The site on this RIIa domain-containing protein from Saprolegniaceae poses a problem of mixed chemistry: its helices expose leucine, isoleucine, valine and methionine side chains among charged and polar ones. A binder has to cover the greasy surface without stranding charges away from water.

Target sequence: MDVLTDAQLAALNQAKVGIRMDNEKYIRAHPELDLVMRALVKAVLRDRPANVTAYAHEYFARDLSILRSEITGTTPPRS

Starting binder, an 80-residue minibinder: SNEDKKLIKEIFNIVDKALEKGKFTKSDREKIVKIGEQMSPPISAYFLRFLEIIEEEGVEDVKDILELIKAFLNFLFASA

Predicted starting complex, target first:
């Protein structure tokens, strides 16, 4: 990437910024999901469960309910 | 959506083949990333971020990587 012209670099960055900005708004809306996903990966490395899929599924079901609600179109209750 | 479910099935095919071979190549990862970019925005954003986290945490065991990917998508797919 160290040989792109300024115009080529600007065009590439605009495309990447558009994709990243859309994704970042969802990530920033629920910063706890990033932490939960990272904690799960660390836990798998630490505990080395025999069935990673079952281990992760229980973890996701507990801590990623907000993500599931966004996918299904249901809104979690607000306090 | 039906399009997201089709894309998830494509990813599972790549993952299942990689598990059978015991190898997860950079080409396999690039294919999965490009498929993930085509998913609907909330699914796409979280899936691609999860792939980044797996790499950032330094997961090197092929089975662990692929089972984490399957578990995440199964969770999302079963919810849809």
């Amino acid at each position: 990437m160290d040989v792109l012209t300024d115009a080529q670099l600007a065009a590439l960055n605009q495309a990447k910024v558009g994709i990243r900005m859309d994704n970042e708004k969802y990530i920033r809306a629920h910063p706890e999901l990033d932490l939960v996903m990272r904690a799960l990966v660390k836990a798998v490395l630490r505990d080395r469960p025999a069935n990673v899929t079952a281990y992760a599924h229980e973890y996701f079901a507990r801590d990623l309910s907000i993500l599931r609600s966004e996918i299904t179109g249901t809104t979690p209750p607000r306090s | 959506s039906n399009e997201d479910k089709k894309l998830i099935k494509e990813i599972f095919n790549i993952v299942d083949k990689a598990l059978e071979k015991g190898k997860f190549t950079k080409s396999d990862r690039e294919k999965i990333v490009k498929i993930g970019e085509q998913m609907s925005p909330p699914i796409s954003a979280y899936f691609l971020r999860f792939l980044e986290i797996i790499e950032e945490e330094g997961v090197e065991d092929v089975k662990d990587i692929l089972e984490l990917i399957k578990a995440f998508l199964n969770f999302l797919f079963a919810s849809a």

All structures here are computed, and every outcome comes from comparing predicted interfaces, with nothing measured. Each mutant is built on the best design so far, called the parent sequence, and swaps always name binder residues. At the outset, the binder's third and fourth helices supply most of the contact.

The first mutant, I43->Y, replaces an isoleucine that rests on target I71. Predicted engagement of the target persists essentially unchanged. The tyrosine finds no steady partner, while binder P42 picks up target Y26, so the I71 contact seems dispensable in this setting.

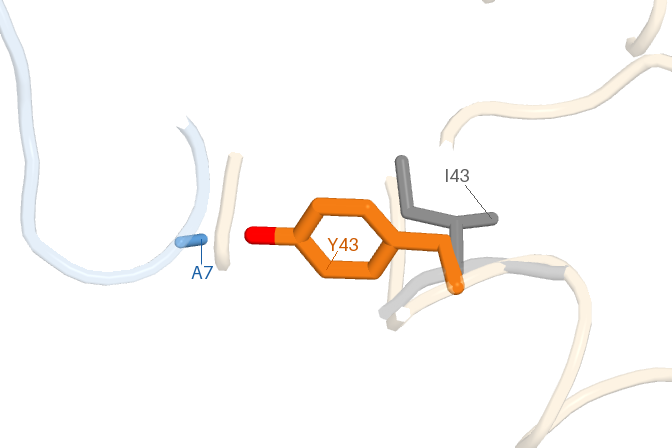
I43->Y near target A7, with the old binder overlaid on the new pose, the old side chain gray, the new one orange and target residues blue. Throughout, dashed lines are the polar contacts of just the one model drawn; the description keeps to bonds found in a majority of the models.

A45->N alters an alanine lying against target N23 and Y26. Against the target, it makes for a binder predicted to be about as good. Asparagine keeps both neighbors and hydrogen-bonds to target N23, a bond that may only repay the cost of shedding water.

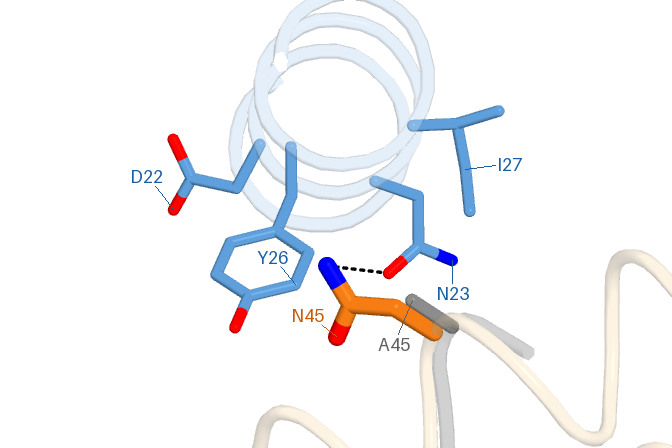
A45->N with target D22, N23, Y26 and I27.

I43->V comes with A80->E; the isoleucine touches target I71, and the terminal alanine grazes target I71 and T72. For this binder, the pair is predicted to be binding-neutral. Neither new residue holds a steady contact, which suggests that both positions are peripheral here.

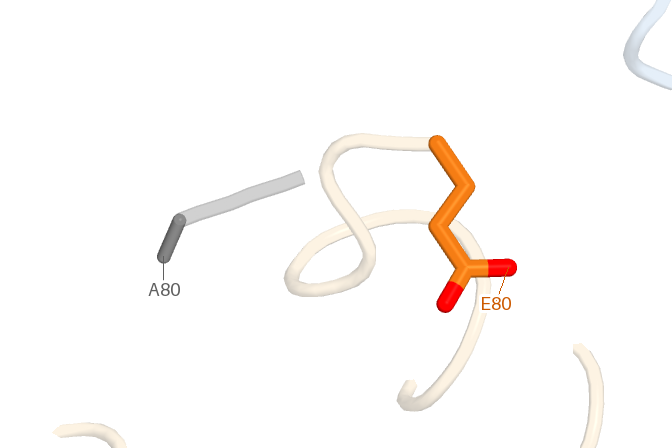
A80->E, with the old binder overlaid on the new pose and no target residue close enough to draw.

E67->W and A80->I replace a glutamate that touches target V52 and hydrogen-bonds to its backbone, and that same terminal alanine. Predicted affinity is similar to that of the parent sequence. Tryptophan stays on target V52 without the bond, and isoleucine reaches target I71, but binder L68 and A71 lose their hold on target V52 and T53. Gains and losses may cancel.

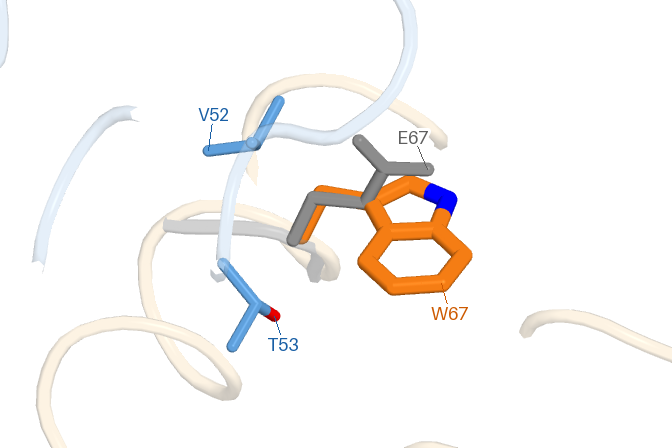
E67->W with target V52 and T53, the old binder overlaid on the new pose.

E37->L and D64->L remove two acids, the first with no steady partner and the second just brushing target V52. Engagement of the target intensifies in the prediction, and this mutant becomes the parent sequence. Binder L37 meets target I19, and binder L64 meets target V44. The leucines probably cover nonpolar surface that carboxylates suit poorly, though their separate shares are unknown.

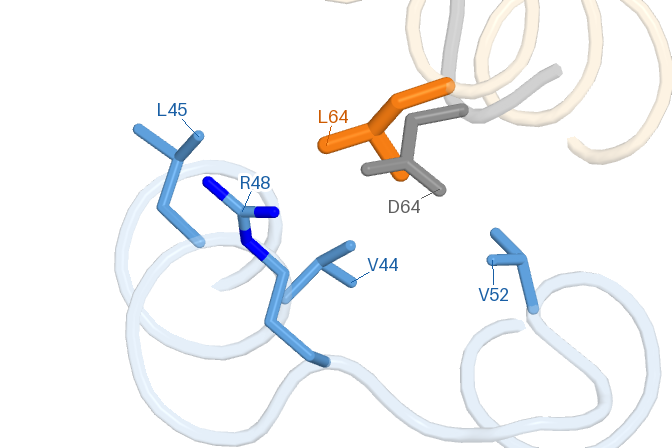
D64->L with target V44, L45, R48 and V52.

S44->Q and E67->L change a serine hydrogen-bonded to target N23 and a glutamate beside target V52. They make for a binder whose predicted strength is about the same. Glutamine keeps the bond and leucine keeps the V52 contact, so each appears simply to inherit the old job.

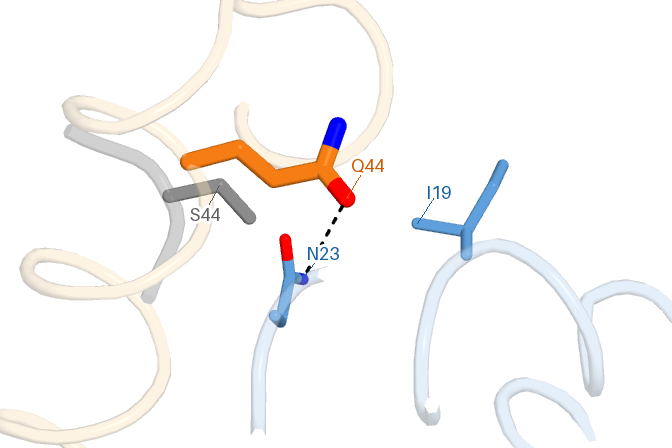
S44->Q with target I19 and N23.

I53->V trims a third-helix side chain that sits against target M37, R38 and V41. The swap is binding-neutral in the model. Valine no longer reaches target V41, but binder L68 now does, perhaps making up the difference.

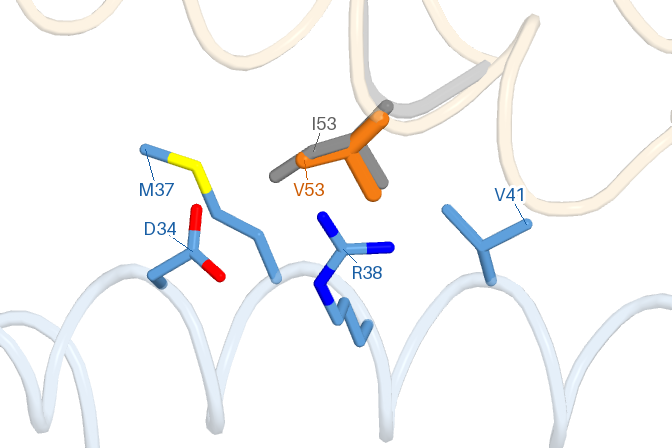
I53->V with target D34, M37, R38 and V41.

P41->L and Y46->I replace a loop proline on target Y26 and a tyrosine that hydrogen-bonds to the Y26 backbone while touching target Y26, I27, L33, M37 and L67. Computed affinity is higher than that of the parent sequence, and both swaps are carried forward. Binder L41 contacts target N23, binder I46 nestles among target L33, L67 and I71, and binder A45 gains target I27. A compact aliphatic residue may let the helix settle better despite the lost bond, although the loop swap could matter as much.

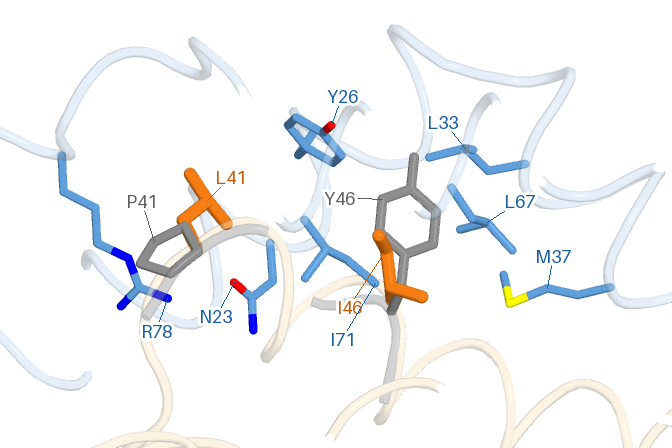
Y46->I and P41->L with target N23, Y26, L33, M37, L67 and I71.

A71->F enlarges a fourth-helix alanine next to target V52 and T53. Modelled engagement of the target intensifies, and the swap joins the parent sequence. The ring keeps those neighbors and extends to target L40, A56 and L64. This swap acts alone, and the likely reason is that phenylalanine fills a hydrophobic hollow that a methyl group leaves open.

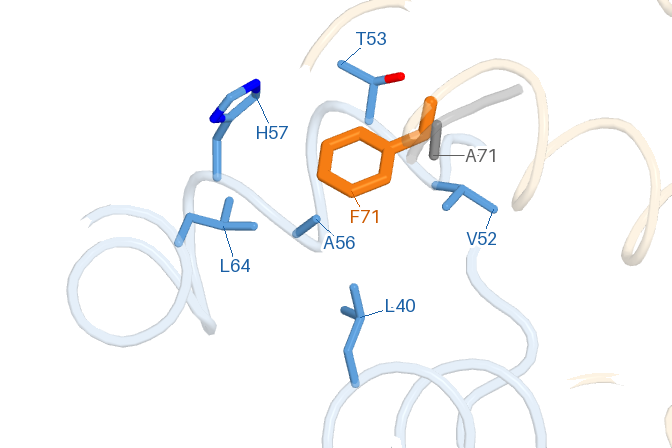
A71->F with target L40, V52, T53, A56, H57 and L64.

A45->E and F75->W alter the alanine against target N23, Y26 and I27 and a phenylalanine against target L64, L67, R68 and I71. Together they make for a worse predicted binder. Tryptophan retains the ring's partners and adds a hydrogen bond from its backbone to target R68. Glutamate instead moves to target K25 and the Y26 backbone, while nearby binder L37, L41 and I43 each lose a contact. That disruption casts suspicion on the glutamate without clearing the tryptophan.

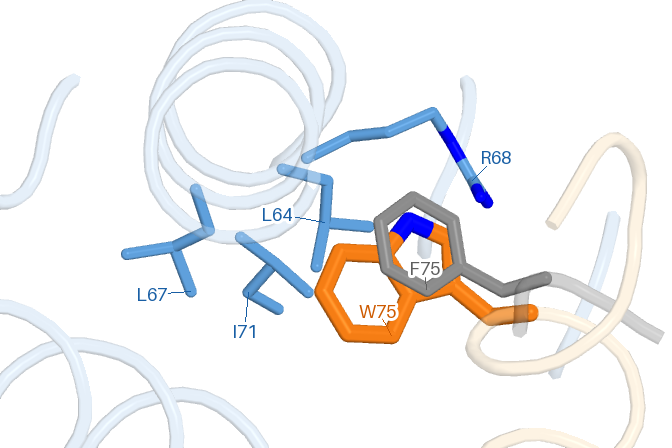
F75->W with target L64, L67, R68 and I71.

R49->Q and E56->Y remove two charges. The arginine lies on target I27 and M37 and pairs with target D34, but sits close to the like charge of target R38, with which the glutamate forms a salt bridge. For this binder, the pair is predicted to help binding, and it enters the parent sequence. Glutamine keeps the nonpolar contacts and hydrogen-bonds to target D34, while tyrosine has no steady partner. Relief of repulsion is a plausible cause, though binder D61 also gains a salt bridge to target R48.

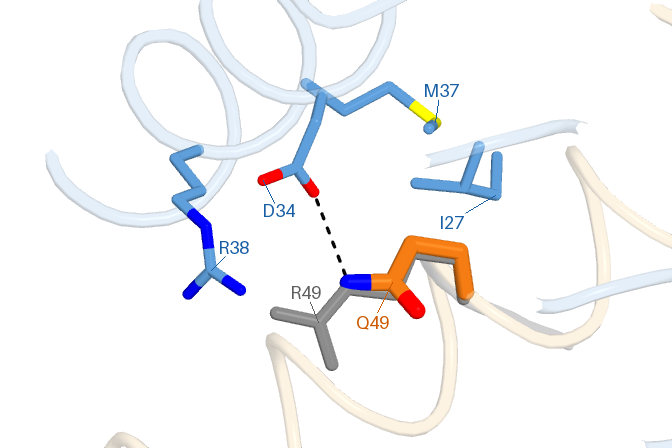
R49->Q with target I27, D34, M37 and R38.

Q49->W and L68->I replace that glutamine, on target I27, D34 and M37, and a leucine against target V41, V44 and L45. Predicted affinity is far lower than for the parent sequence. No reliable complex emerges, so there are no new contacts to read. Tryptophan may crowd a partly polar spot, or the branching of isoleucine may fit the helix contact badly.

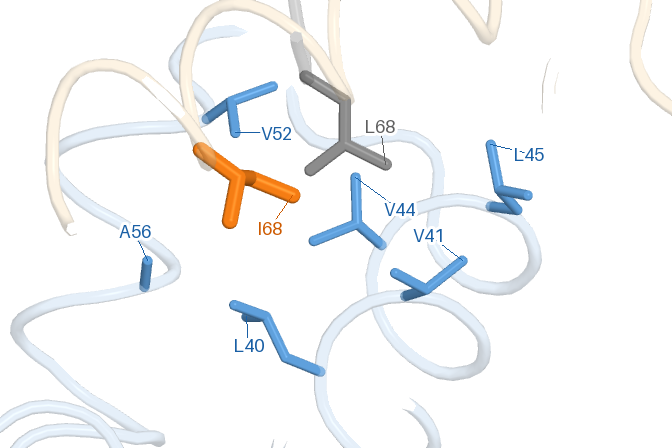
L68->I, overlaid on the earlier design's pose, with target L40, V41, V44, L45, V52 and A56.

L37->E and L64->F change the leucines now touching target I19 and R20 and target L45 and R48, respectively. Predicted engagement of the target wanes sharply, and the model cannot place the binder with confidence. Restoring the acid probably gives up nonpolar cover, and the ring may be too bulky, but the two effects cannot be separated.

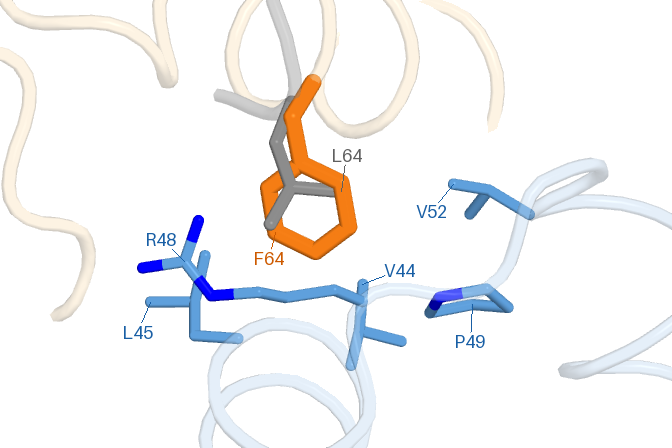
L64->F, overlaid on the earlier design's pose, with target V44, L45, R48, P49 and V52.

A45->E and F75->A alter the alanine on target N23, Y26 and I27 and the ring on target L64, L67 and R68. They make for a much worse predicted binder, with no trustworthy docking arrangement. The drop exceeds that seen when the same glutamate accompanies tryptophan, hinting that position 75 needs bulk, although the parent sequence differs between the two.

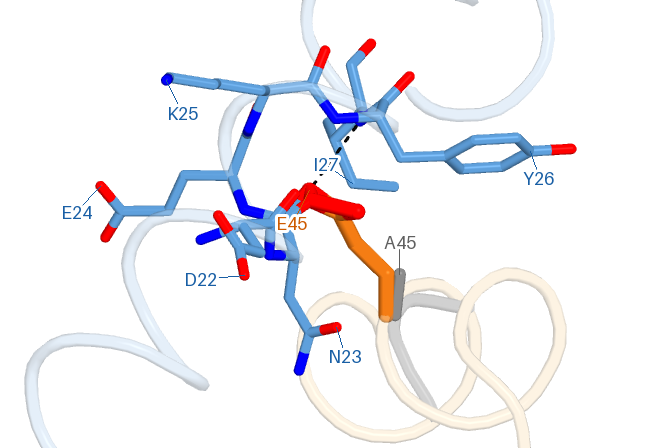
A45->E with target D22, N23, E24, K25, Y26 and I27.

I53->V and L64->D shorten the isoleucine on target M37, R38 and V41 and return an acid in place of the leucine on target L45 and R48. The pair hinders binding in the prediction. Valine keeps its partners, whereas aspartate leaves target L45 and forms a salt bridge with target R48. Since I53->V alone is neutral on an earlier parent sequence, aspartate is the likelier cause: an exposed ion pair seems a poor trade for hydrophobic contact.

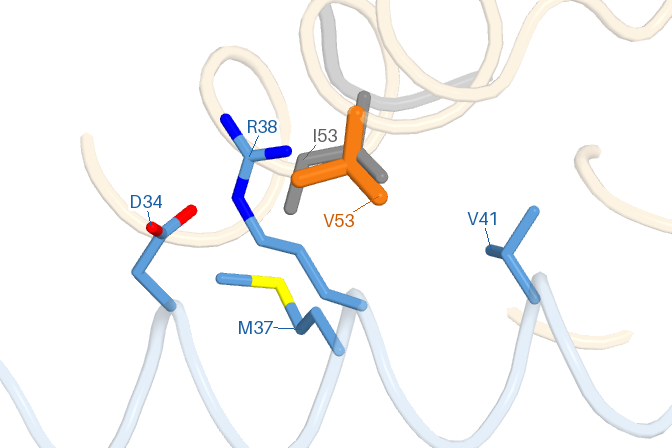
I53->V with target D34, M37, R38 and V41.

I46->V and F75->L shrink residues touching target L33, M37 and I71 and target L64, L67 and R68, respectively. Expected affinity is lower than that of the parent sequence. Valine loses target L33, leucine loses target L64, and binder S79 drops its hydrogen bond to target R68. Both side chains stay hydrophobic, so insufficient reach at one or both positions is a reasonable explanation.

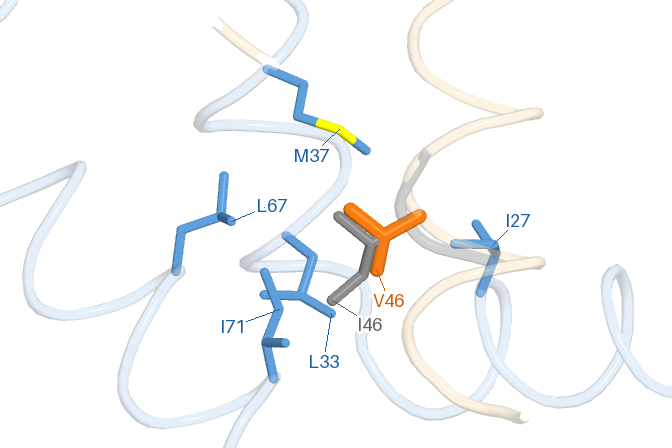
I46->V with target I27, L33, M37, L67 and I71.

A45->K and S79->N replace the alanine on target N23, Y26 and I27 and a serine that touches target I71 and hydrogen-bonds to target R68. Computed engagement of the target wanes steeply. Lysine retains only target Y26, and binder L41 and S44 lose target N23. Asparagine stays beside target R68 and I71 but without the bond. Position 45 may accept a modest neutral side chain more readily than a long charged one, though its charged swaps are never tested alone.

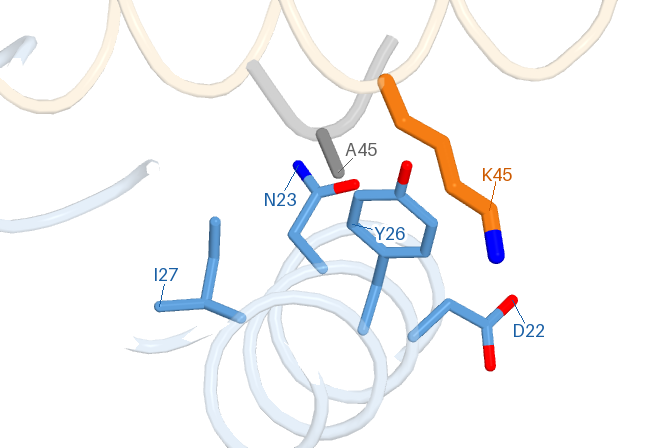
A45->K with target D22, N23, Y26 and I27.

E67->L and A80->E change residues that only skim target V52 and I71, respectively. They make for a far worse predicted binder, with no dependable bound structure. Each swap appears earlier in a neutral mutant, and the contacts do not explain this result.

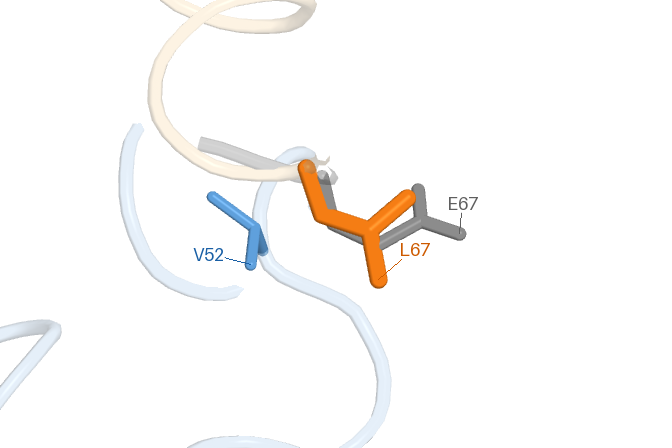
E67->L, overlaid on the earlier design's pose, with target V52.

The best design overall carries E37->L, P41->L, Y46->I, R49->Q, E56->Y, D64->L and A71->F. It is predicted to bind far better than the starting binder, and its interface is modelled with confidence.

Final sequence: SNEDKKLIKEIFNIVDKALEKGKFTKSDREKIVKIGLQMSLPISAIFLQFLEIIEYEGVEDVKLILELIKFFLNFLFASA

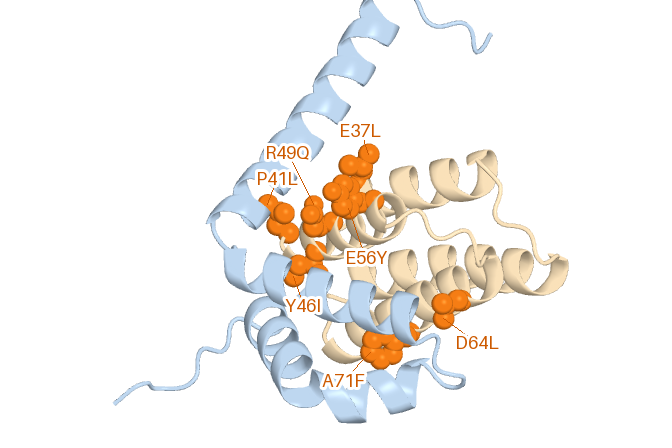
The whole final complex, with the target pale blue, the binder pale orange and side chains that differ from the start as orange spheres.

The predictions favor broad hydrophobic coverage by side chains of the right size. The clearest case is phenylalanine at binder position 71, against target V52, T53, A56 and L64. Evidence from paired swaps supports leucine at 37 for target I19, leucines at 64 and 68 for the patch around target L45, isoleucine at 46 among target L33, M37 and I71, and a large ring at 75 over target L64 and L67. Binder F50 and F72, never varied, join I53 in covering target M37.

At the polar margins, the models favor leucine at binder position 41 and a small neutral residue at 45 beside target N23 and Y26, glutamine at 49 between target D34 and R38, and a retained serine at 79 for target R68. They caution against charge at 45, acids at 37 and 64, shrinking 46 or 75, and extra bulk at 49 or 64, all on the evidence of paired swaps. An added hydrogen bond or salt bridge is no assurance of better predicted binding, and a swap tolerated on one parent sequence may not be tolerated on another.